The target was a DtxR family iron (metal) dependent repressor from Natronococcus.

Target sequence: MTTVAMEDYLKAIYHGQQETDGRVQTSAVAAHLGVSLPSVSAMFRRLEHRGLVEHQKYRGVTLTAEGQQIAVETVRHCLLLEAYLTKFLDHPDQAAHKEADQLEHHISEKFAEQIRDALDDQ

Starting minibinder: MSPYEFVLRELLERARAASGPERRPDLSELRILIERFRRKNRGTDGEEPAEEMLAELEEIEAEDAAEEAAQ

The predicted pose of the binder on its target:
């Protein structure tokens, strides 16, 4: 089981990997999340212990397959939530993003499927 | 590139690699998400990536239809 903080880190690492040679530095994650370098280093060790990242030379990490799956699914849930909030609950885009970003960690895959089905009915 | 674009492209890659009836629910979801991404990025630098992703989705949808017809 992953925590909210772990999922936010995995998302940040996933994003960073797409803009680099695949390695993501502690400094990049710290800047992205607005947290201290020691906090990032500590979380990288926790994520590695859980098999979600691997350390690389020169202070970089990469996501494992399991880590990438969690990051991708978290963002997918966010996207579905944003679509639902804007279409059915009249949230402005910025408010929908803020709310979805909080909720993404807490919805089940079954709930995500129900959201998709509701959106598809249009 | 926005983080949403990276994820949508990953989901497209997964859909292209999949086969059979399990692919279809992913394609329906992807169409919803990519069309929303396109609307939000109309008139911006994200419009071209959105069109590219939609074109790729249409290719995958055509492959899915051809596979279904061959069964």
């Amino acid at each position: 089981m992953t925590t909210v903080a772990m999922e936010d880190y995995l998302k940040a690492i996933y994003h960073g990997q797409q803009e680099t040679d695949g390695r993501v530095q502690t400094s990049a994650v710290a800047a992205h999340l607005g947290v201290s370098l020691p906090s990032v280093s500590a979380m990288f060790r926790r994520l590695e212990h859980r098999g979600l990242v691997e350390h690389q030379k020169y202070r970089g990490v990469t996501l494992t397959a399991e880590g990438q799956q969690i990051a991708v699914e978290t963002v997918r849930h966010c996207l579905l939530l944003e679509a639902y909030l804007t279409k059915f609950l009249d949230h402005p885009d910025q408010a929908a993003h803020k709310e979805a970003d909080q909720l993404e960690h807490h919805i089940s895959e079954k709930f995500a499927e129900q959201i998709r089905d509701a959106l598809d009915d249009q | 590139m926005s983080p949403y674009e990276f994820v949508l492209r990953e989901l497209l890659e997964r859909a292209r690699a999949a086969s059979g009836p399990e692919r279809r629910p992913d394609l329906s979801e992807l169409r919803i998400l990519i069309e929303r991404f396109r609307r939000k990025n109309r008139g911006t630098d994200g419009e071209e990536p959105a069109e590219e992703m939609l074109a790729e989705l249409e290719e995958i949808e055509a492959e899915d239809a051809a596979e279904e017809a061959a069964q």

All structures and binding outcomes here were predicted, with no affinity measurements behind them.

## Variant 1: E10M+E29F

For the binder carrying E10M+E29F, predicted association was strongly disfavored relative to the starting design. No reliable pose emerged. In helix 1, binder Glu10 had hydrogen-bonded to target Gln68; in helix 2, binder Glu29 had formed a salt bridge with target Arg76. Neither hydrophobic replacement could supply those interactions.

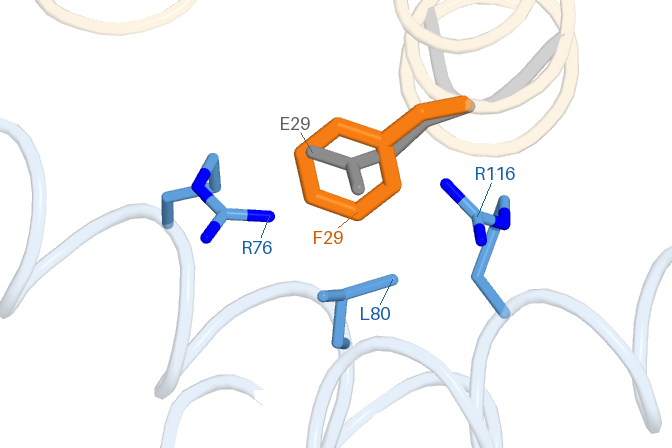
E29F overlaid on the earlier pose near target Arg76, Leu80 and Arg116, with the old side chain gray, the new one orange and target residues blue. Each close-up shows one of several predicted models, with close polar atoms joined by dashes; the description keeps to bonds found in a majority of the models.

## Variant 2: R14T+E29Q

Per the model, R14T+E29Q probably impaired recognition severely. The binder could not be placed with confidence. Its helix 1 Arg14 had reached target Gln69 and Glu73, the latter through a salt bridge. Threonine is short and neutral, and glutamine keeps glutamate's shape without its charge, so lost charge pairing was a plausible cause.

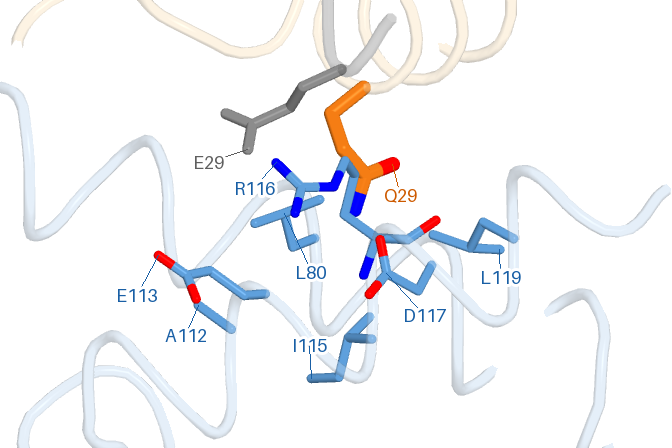
E29Q overlaid on the earlier pose, with target residues including Leu80, Arg116 and Leu119.

## Variant 3: L11Y+E29D

L11Y+E29D was flagged as probably far looser than the starting design. Its pose was uncertain. Binder Leu11, in helix 1, had nestled against target Val72 and Arg76. Tyrosine may have been too bulky there, while aspartate kept the charge at binder position 29 but shortened its reach.

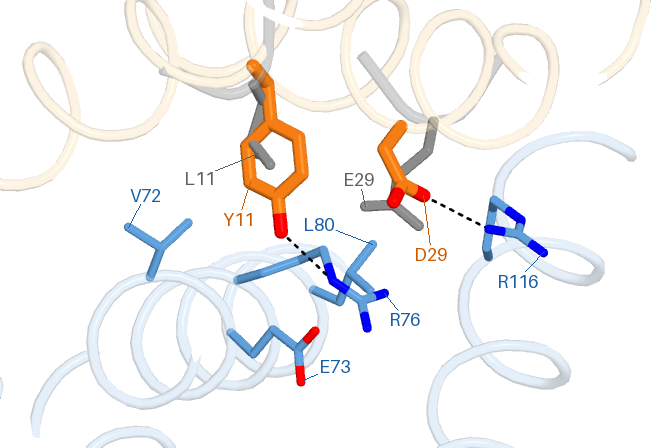
L11Y+E29D with target Val72, Glu73, Arg76, Leu80 and Arg116.

## Variant 4: P3M+P25S

Checked in silico, P3M+P25S looked like an upgrade. At the start of helix 1, binder Pro3 had rested against target His15; the longer, flexible methionine also reached target Lys11 and Val75. In helix 2, binder Ser25 hydrogen-bonded to target Arg116, which proline had only grazed, and binder Glu29 gained a salt bridge to that arginine. Either mutation could have helped, and both were carried forward.

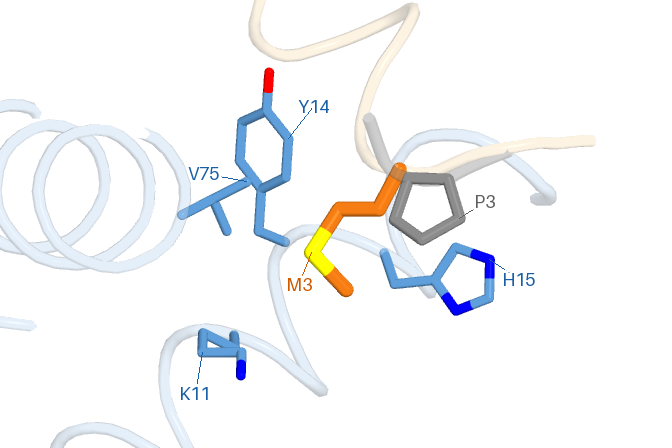
P3M with target Lys11, Tyr14, His15 and Val75.

## Variant 5: L11A+L33Q

The L11A+L33Q variant showed much poorer predicted binding than the best design so far. No dependable complex was obtained. Binder Leu33, in helix 2, had lain against target Leu79 and Leu80. Making it polar while trimming binder Leu11 probably removed hydrophobic support from both helices.

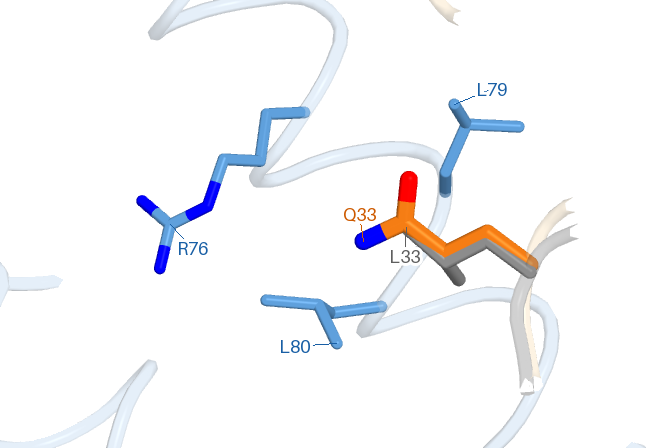
L33Q overlaid on the earlier pose near target Arg76, Leu79 and Leu80.

## Variant 6: E29D+K40M

With E29D+K40M, modelled association was disfavored relative to the best design so far. Binder Asp29 kept the salt bridges to target Arg76 and Arg116 but lost glutamate's snug contact with them and with target Leu80. Further along helix 2, binder Met40 touched target Asp93 in place of lysine's salt bridge to target Glu82. Binder Leu8 also lost contact with target Leu79. Keeping the charge at position 29 was not enough in this pairing.

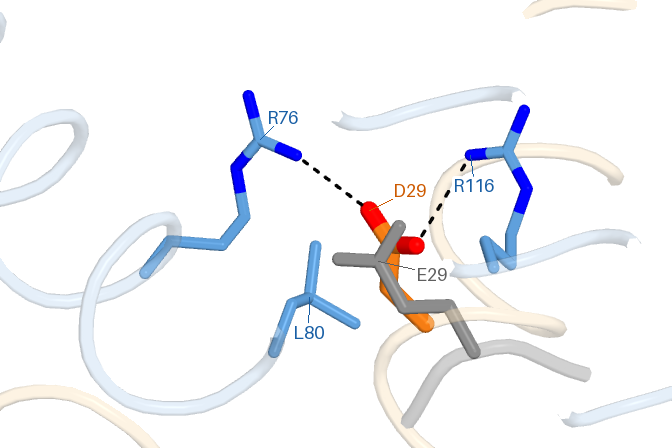
E29D with target Arg76, Leu80 and Arg116.

## Variant 7: F6Y+S28V

According to the model, F6Y+S28V probably enhanced recognition. In helix 1, binder Tyr6 kept phenylalanine's contacts with target Tyr14 and Gln18, extended to target His15, and hydrogen-bonded to target Glu19, as its added hydroxyl allows. In helix 2, binder Val28 leaned against target Asp120, where serine had made a hydrogen bond. The gain came even though binder Ser25 and Glu29 lost their polar links to target Arg116. Both mutations joined P3M+P25S in the best design so far.

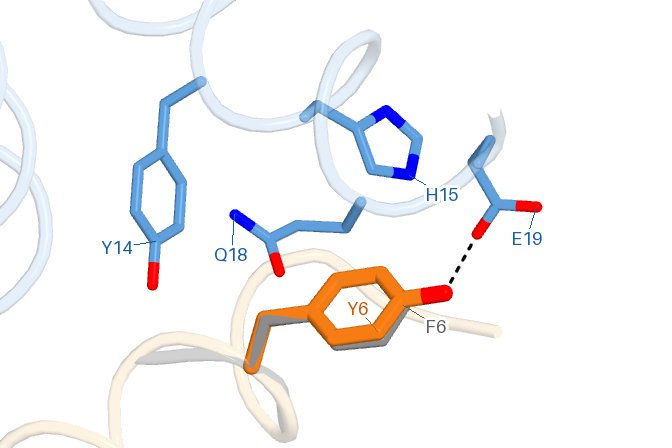
F6Y with target Tyr14, His15, Gln18 and Glu19.

## Variant 8: R14H+V28A

R14H+V28A came out as probably much looser than the best design so far. Binder His14 made no lasting contact, giving up arginine's hydrogen bond to target Gln69 and salt bridge to target Glu73. Histidine is shorter and mostly uncharged, which would explain that loss. Binder Ala28 also only brushed target Asp120.

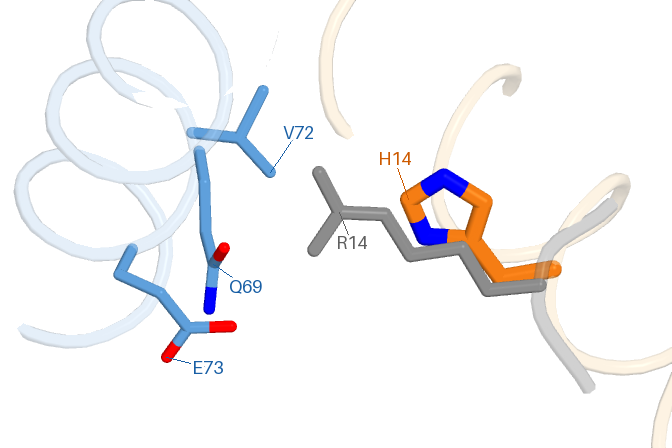
R14H with target Gln69, Val72 and Glu73.

## Variant 9: S25Q+E58R

In silico, S25Q+E58R looked like a wash. Binder Gln25 lay along target Arg116 and hydrogen-bonded to it, where serine had by then made only slight contact. Binder position 58, in helix 3, did not consistently touch the target with either charge. The added bond brought no evident benefit, and neither mutation was kept.

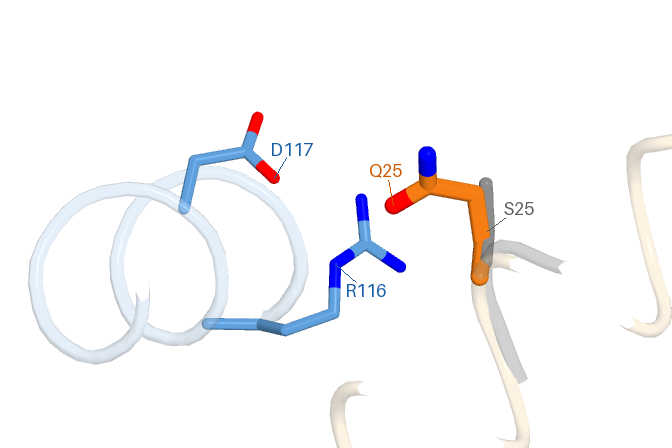
S25Q with target Arg116 and Asp117.

## Variant 10: L11E+R36A

The L11E+R36A variant showed far poorer computed binding. Binder Glu11 scarcely reached target Val72 and lost leucine's contact with target Arg76. In helix 2, binder Ala36 gave up arginine's salt bridge to target Glu82, while in helix 1 binder Tyr4 lost its hydrogen bonds to target Glu82 and His97. Both poorer hydrophobic fit and the disrupted polar network could have contributed.

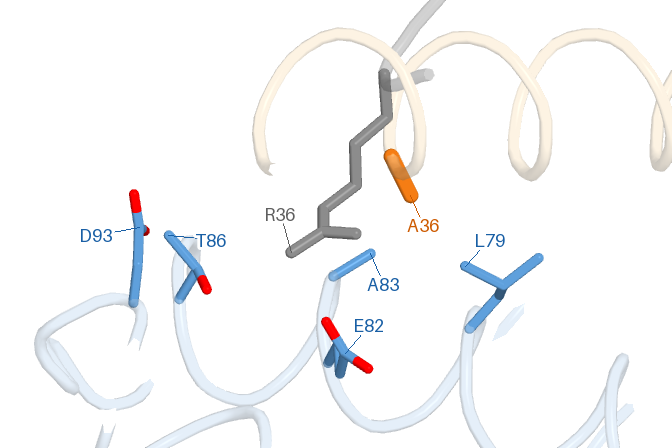
R36A with target Leu79, Glu82, Ala83, Thr86 and Asp93.

## Variant 11: E10R+E29V

For the binder carrying E10R+E29V, predicted association was heavily disfavored. Its placement was unresolved. Binder Glu10 had been hydrogen-bonding to target Tyr14 and Gln68, a role that arginine, chiefly a donor, might fill poorly. Valine at binder position 29 could not pair with the charge of target Arg76.

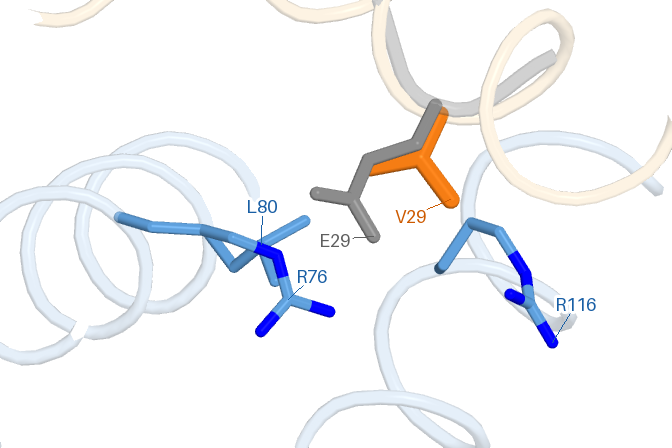
E29V overlaid on the earlier pose near target Arg76, Leu80 and Arg116.

## Variant 12: E10V+I32Y

Per the model, E10V+I32Y probably impaired recognition greatly. Binder Val10 touched target Val72 but lost the hydrogen bonds to target Tyr14 and Gln68. In helix 2, binder Tyr32 kept isoleucine's contact with target Leu119 but traded target Asp120 for Ala83 and Lys87. Binder Tyr6 also lost some contact. The new surface contacts apparently did not make up for these losses.

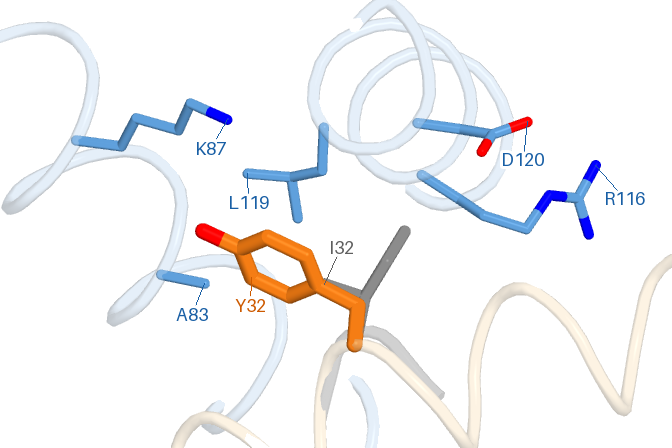
I32Y with target Ala83, Lys87, Arg116, Leu119 and Asp120.

## Variant 13: M3Y+E10I

M3Y+E10I was flagged as probably looser than the best design so far. Binder Tyr3 met target His15 and Val75 but missed Lys11, which methionine had reached. Binder Ile10, like valine, exchanged its hydrogen bonds for contact with target Val72. Binder Tyr6 lost its hold on target His15 and Glu19, suggesting that helix 1 sat less well.

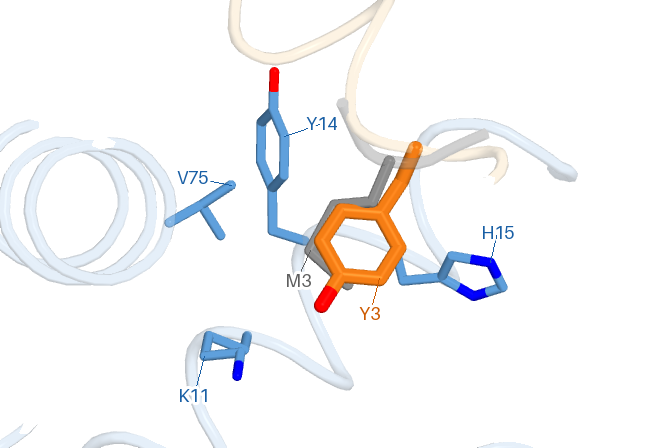
M3Y with target Lys11, Tyr14, His15 and Val75.

## Variant 14: L11E+E29R

Checked in silico, L11E+E29R looked like a major downgrade. Binder Glu11 took over the salt bridge to target Arg76, while binder Arg29 left target Arg76 and Leu80 to pair with target Asp120. The pose shifted, breaking hydrogen bonds from binder Tyr4 to target His97 and from binder Tyr6 to target Tyr14. The new charge pairs seemed to come at the expense of the original fit.

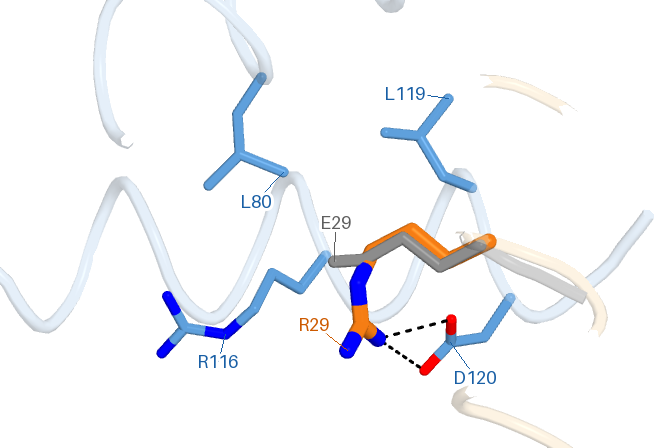
E29R near target Leu80, Arg116, Leu119 and Asp120, with the old binder overlaid on the new pose.

## Variant 15: Y4K+E10D

The Y4K+E10D variant showed essentially unchanged predicted binding. Binder Lys4 lost tyrosine's contacts with target Val75 and His97, but stayed against target Leu79 and formed a salt bridge with target Glu82, which may have compensated. Binder Asp10 preserved the hydrogen bonds to target Tyr14 and Gln68, suggesting that the carboxylate mattered more than its length. The pair was not carried forward.

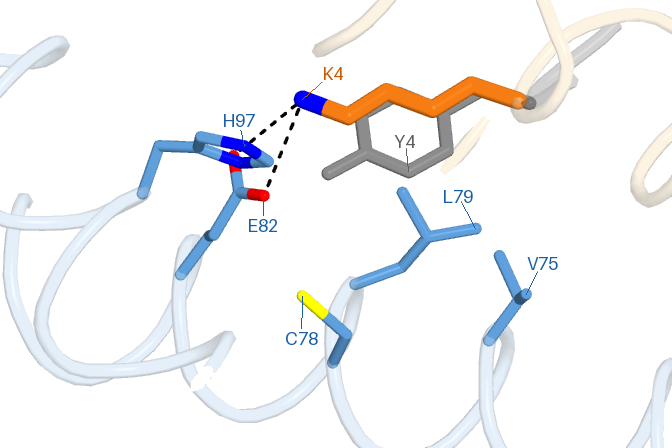
Y4K with target Val75, Cys78, Leu79, Glu82 and His97.

## Variant 16: E29R+I32A

With E29R+I32A, computed association was strongly disfavored. The model gave no trustworthy pose. The mutations put a positive charge where binder Glu29 had faced target Arg76, and removed most of the side chain that binder Ile32 had set against target Leu119. Repulsion and lost hydrophobic contact were both plausible causes.

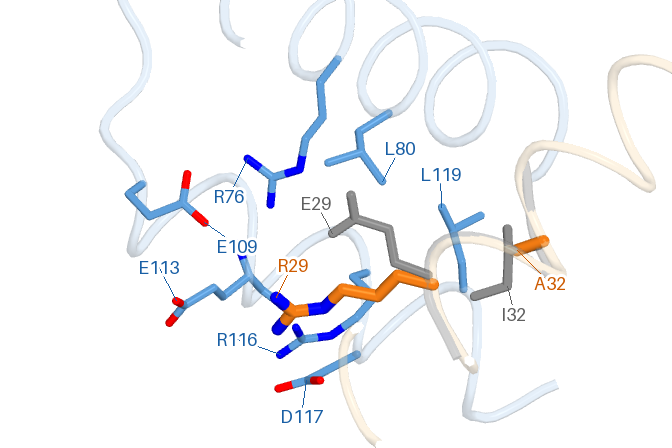
E29R+I32A overlaid on the earlier pose, with target residues including Arg76, Leu80, Arg116 and Leu119.

## Variant 17: Y6F+R36E

The model indicated that Y6F+R36E probably left recognition intact. Binder Phe6 lost target Glu19 but kept Tyr14, His15 and Gln18. Binder Glu36 exchanged the salt bridge with target Glu82 for a hydrogen bond to target Thr86, close to the like charge of target Asp93. Binder Arg39 newly paired with that aspartate, perhaps offsetting the cost. Neither the tyrosine hydroxyl nor binder Arg36 appeared indispensable, though the pair was not kept.

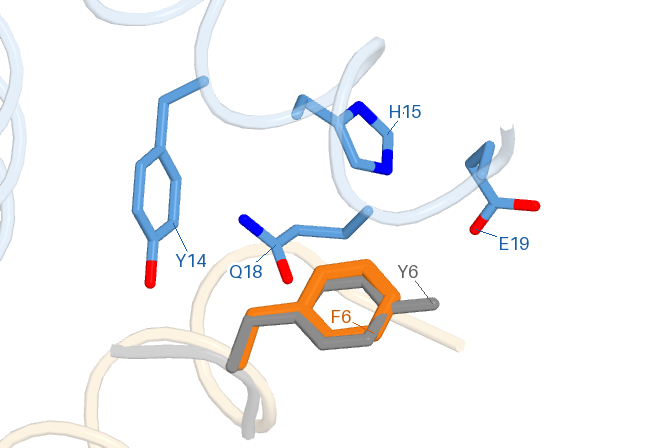
Y6F with target Tyr14, His15, Gln18 and Glu19.

## Variant 18: Y6H+E29R

Y6H+E29R was flagged as probably far looser than the best design so far. No convincing pose was found. Histidine offered a smaller, more polar ring where binder Tyr6 had covered target Tyr14 and its neighbors. Its own effect was unclear, because E29R had already appeared in other variants with large predicted losses.

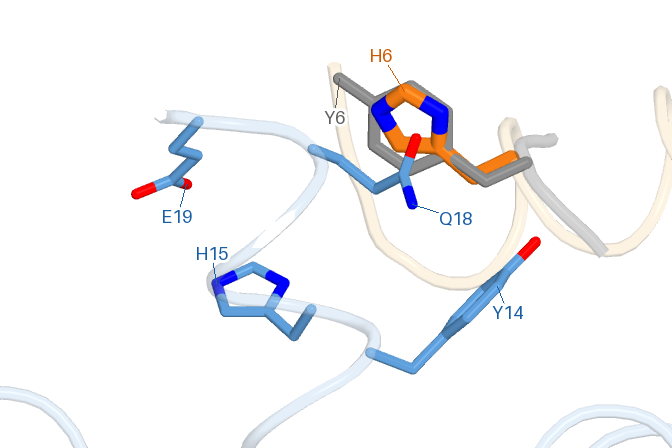
Y6H with target Tyr14, His15, Gln18 and Glu19.

## Final design

The best design overall was variant 7, carrying P3M+F6Y+P25S+S28V. It was predicted to bind far better than the starting design, with a confidently modelled interface.

Final sequence: MSMYEYVLRELLERARAASGPERRSDLVELRILIERFRRKNRGTDGEEPAEEMLAELEEIEAEDAAEEAAQ

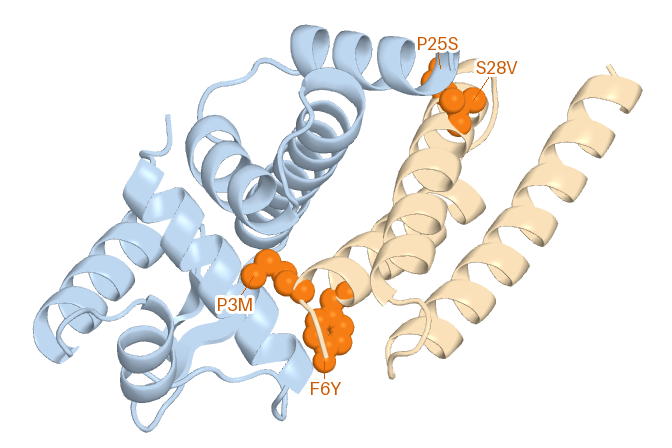
The final complex, with the target pale blue, the binder pale orange and side chains that differ from the start as orange spheres.

## What the predictions favored

Mutations always came in pairs, so preferences at single positions remained inferences. The predictions favored two binder helices laying hydrophobic side chains over target Val72, Val75, Leu79, Leu80 and Leu119. Binder Val7, Leu8, Leu11, Ile32 and Leu33 supplied much of that surface. Variants that shrank, enlarged or charged Leu11, resized Ile32 or made Leu33 polar all fared much worse.

Among the polar contacts, the clearest preference was for glutamate at binder position 29, pairing with target Arg76 while lying against Leu80 and Arg116. Every variant replacing it was predicted to bind worse, even with aspartate. Binder position 10 favored an acid of either length for target Tyr14 and Gln68, and position 14 favored arginine for target Gln69 and Glu73.

The improved designs added methionine at binder position 3, near target His15, and serine at 25, followed by tyrosine at 6 and valine at 28. Phenylalanine also served at position 6, against target Tyr14. Around target Glu82, binder positions 4 and 36 tolerated replacements that made alternative polar contacts. Overall, the predictions favored extending contact at the edges, and argued against disturbing the central hydrophobic residues or neutralizing or reversing the charges at binder positions 10, 14 and 29.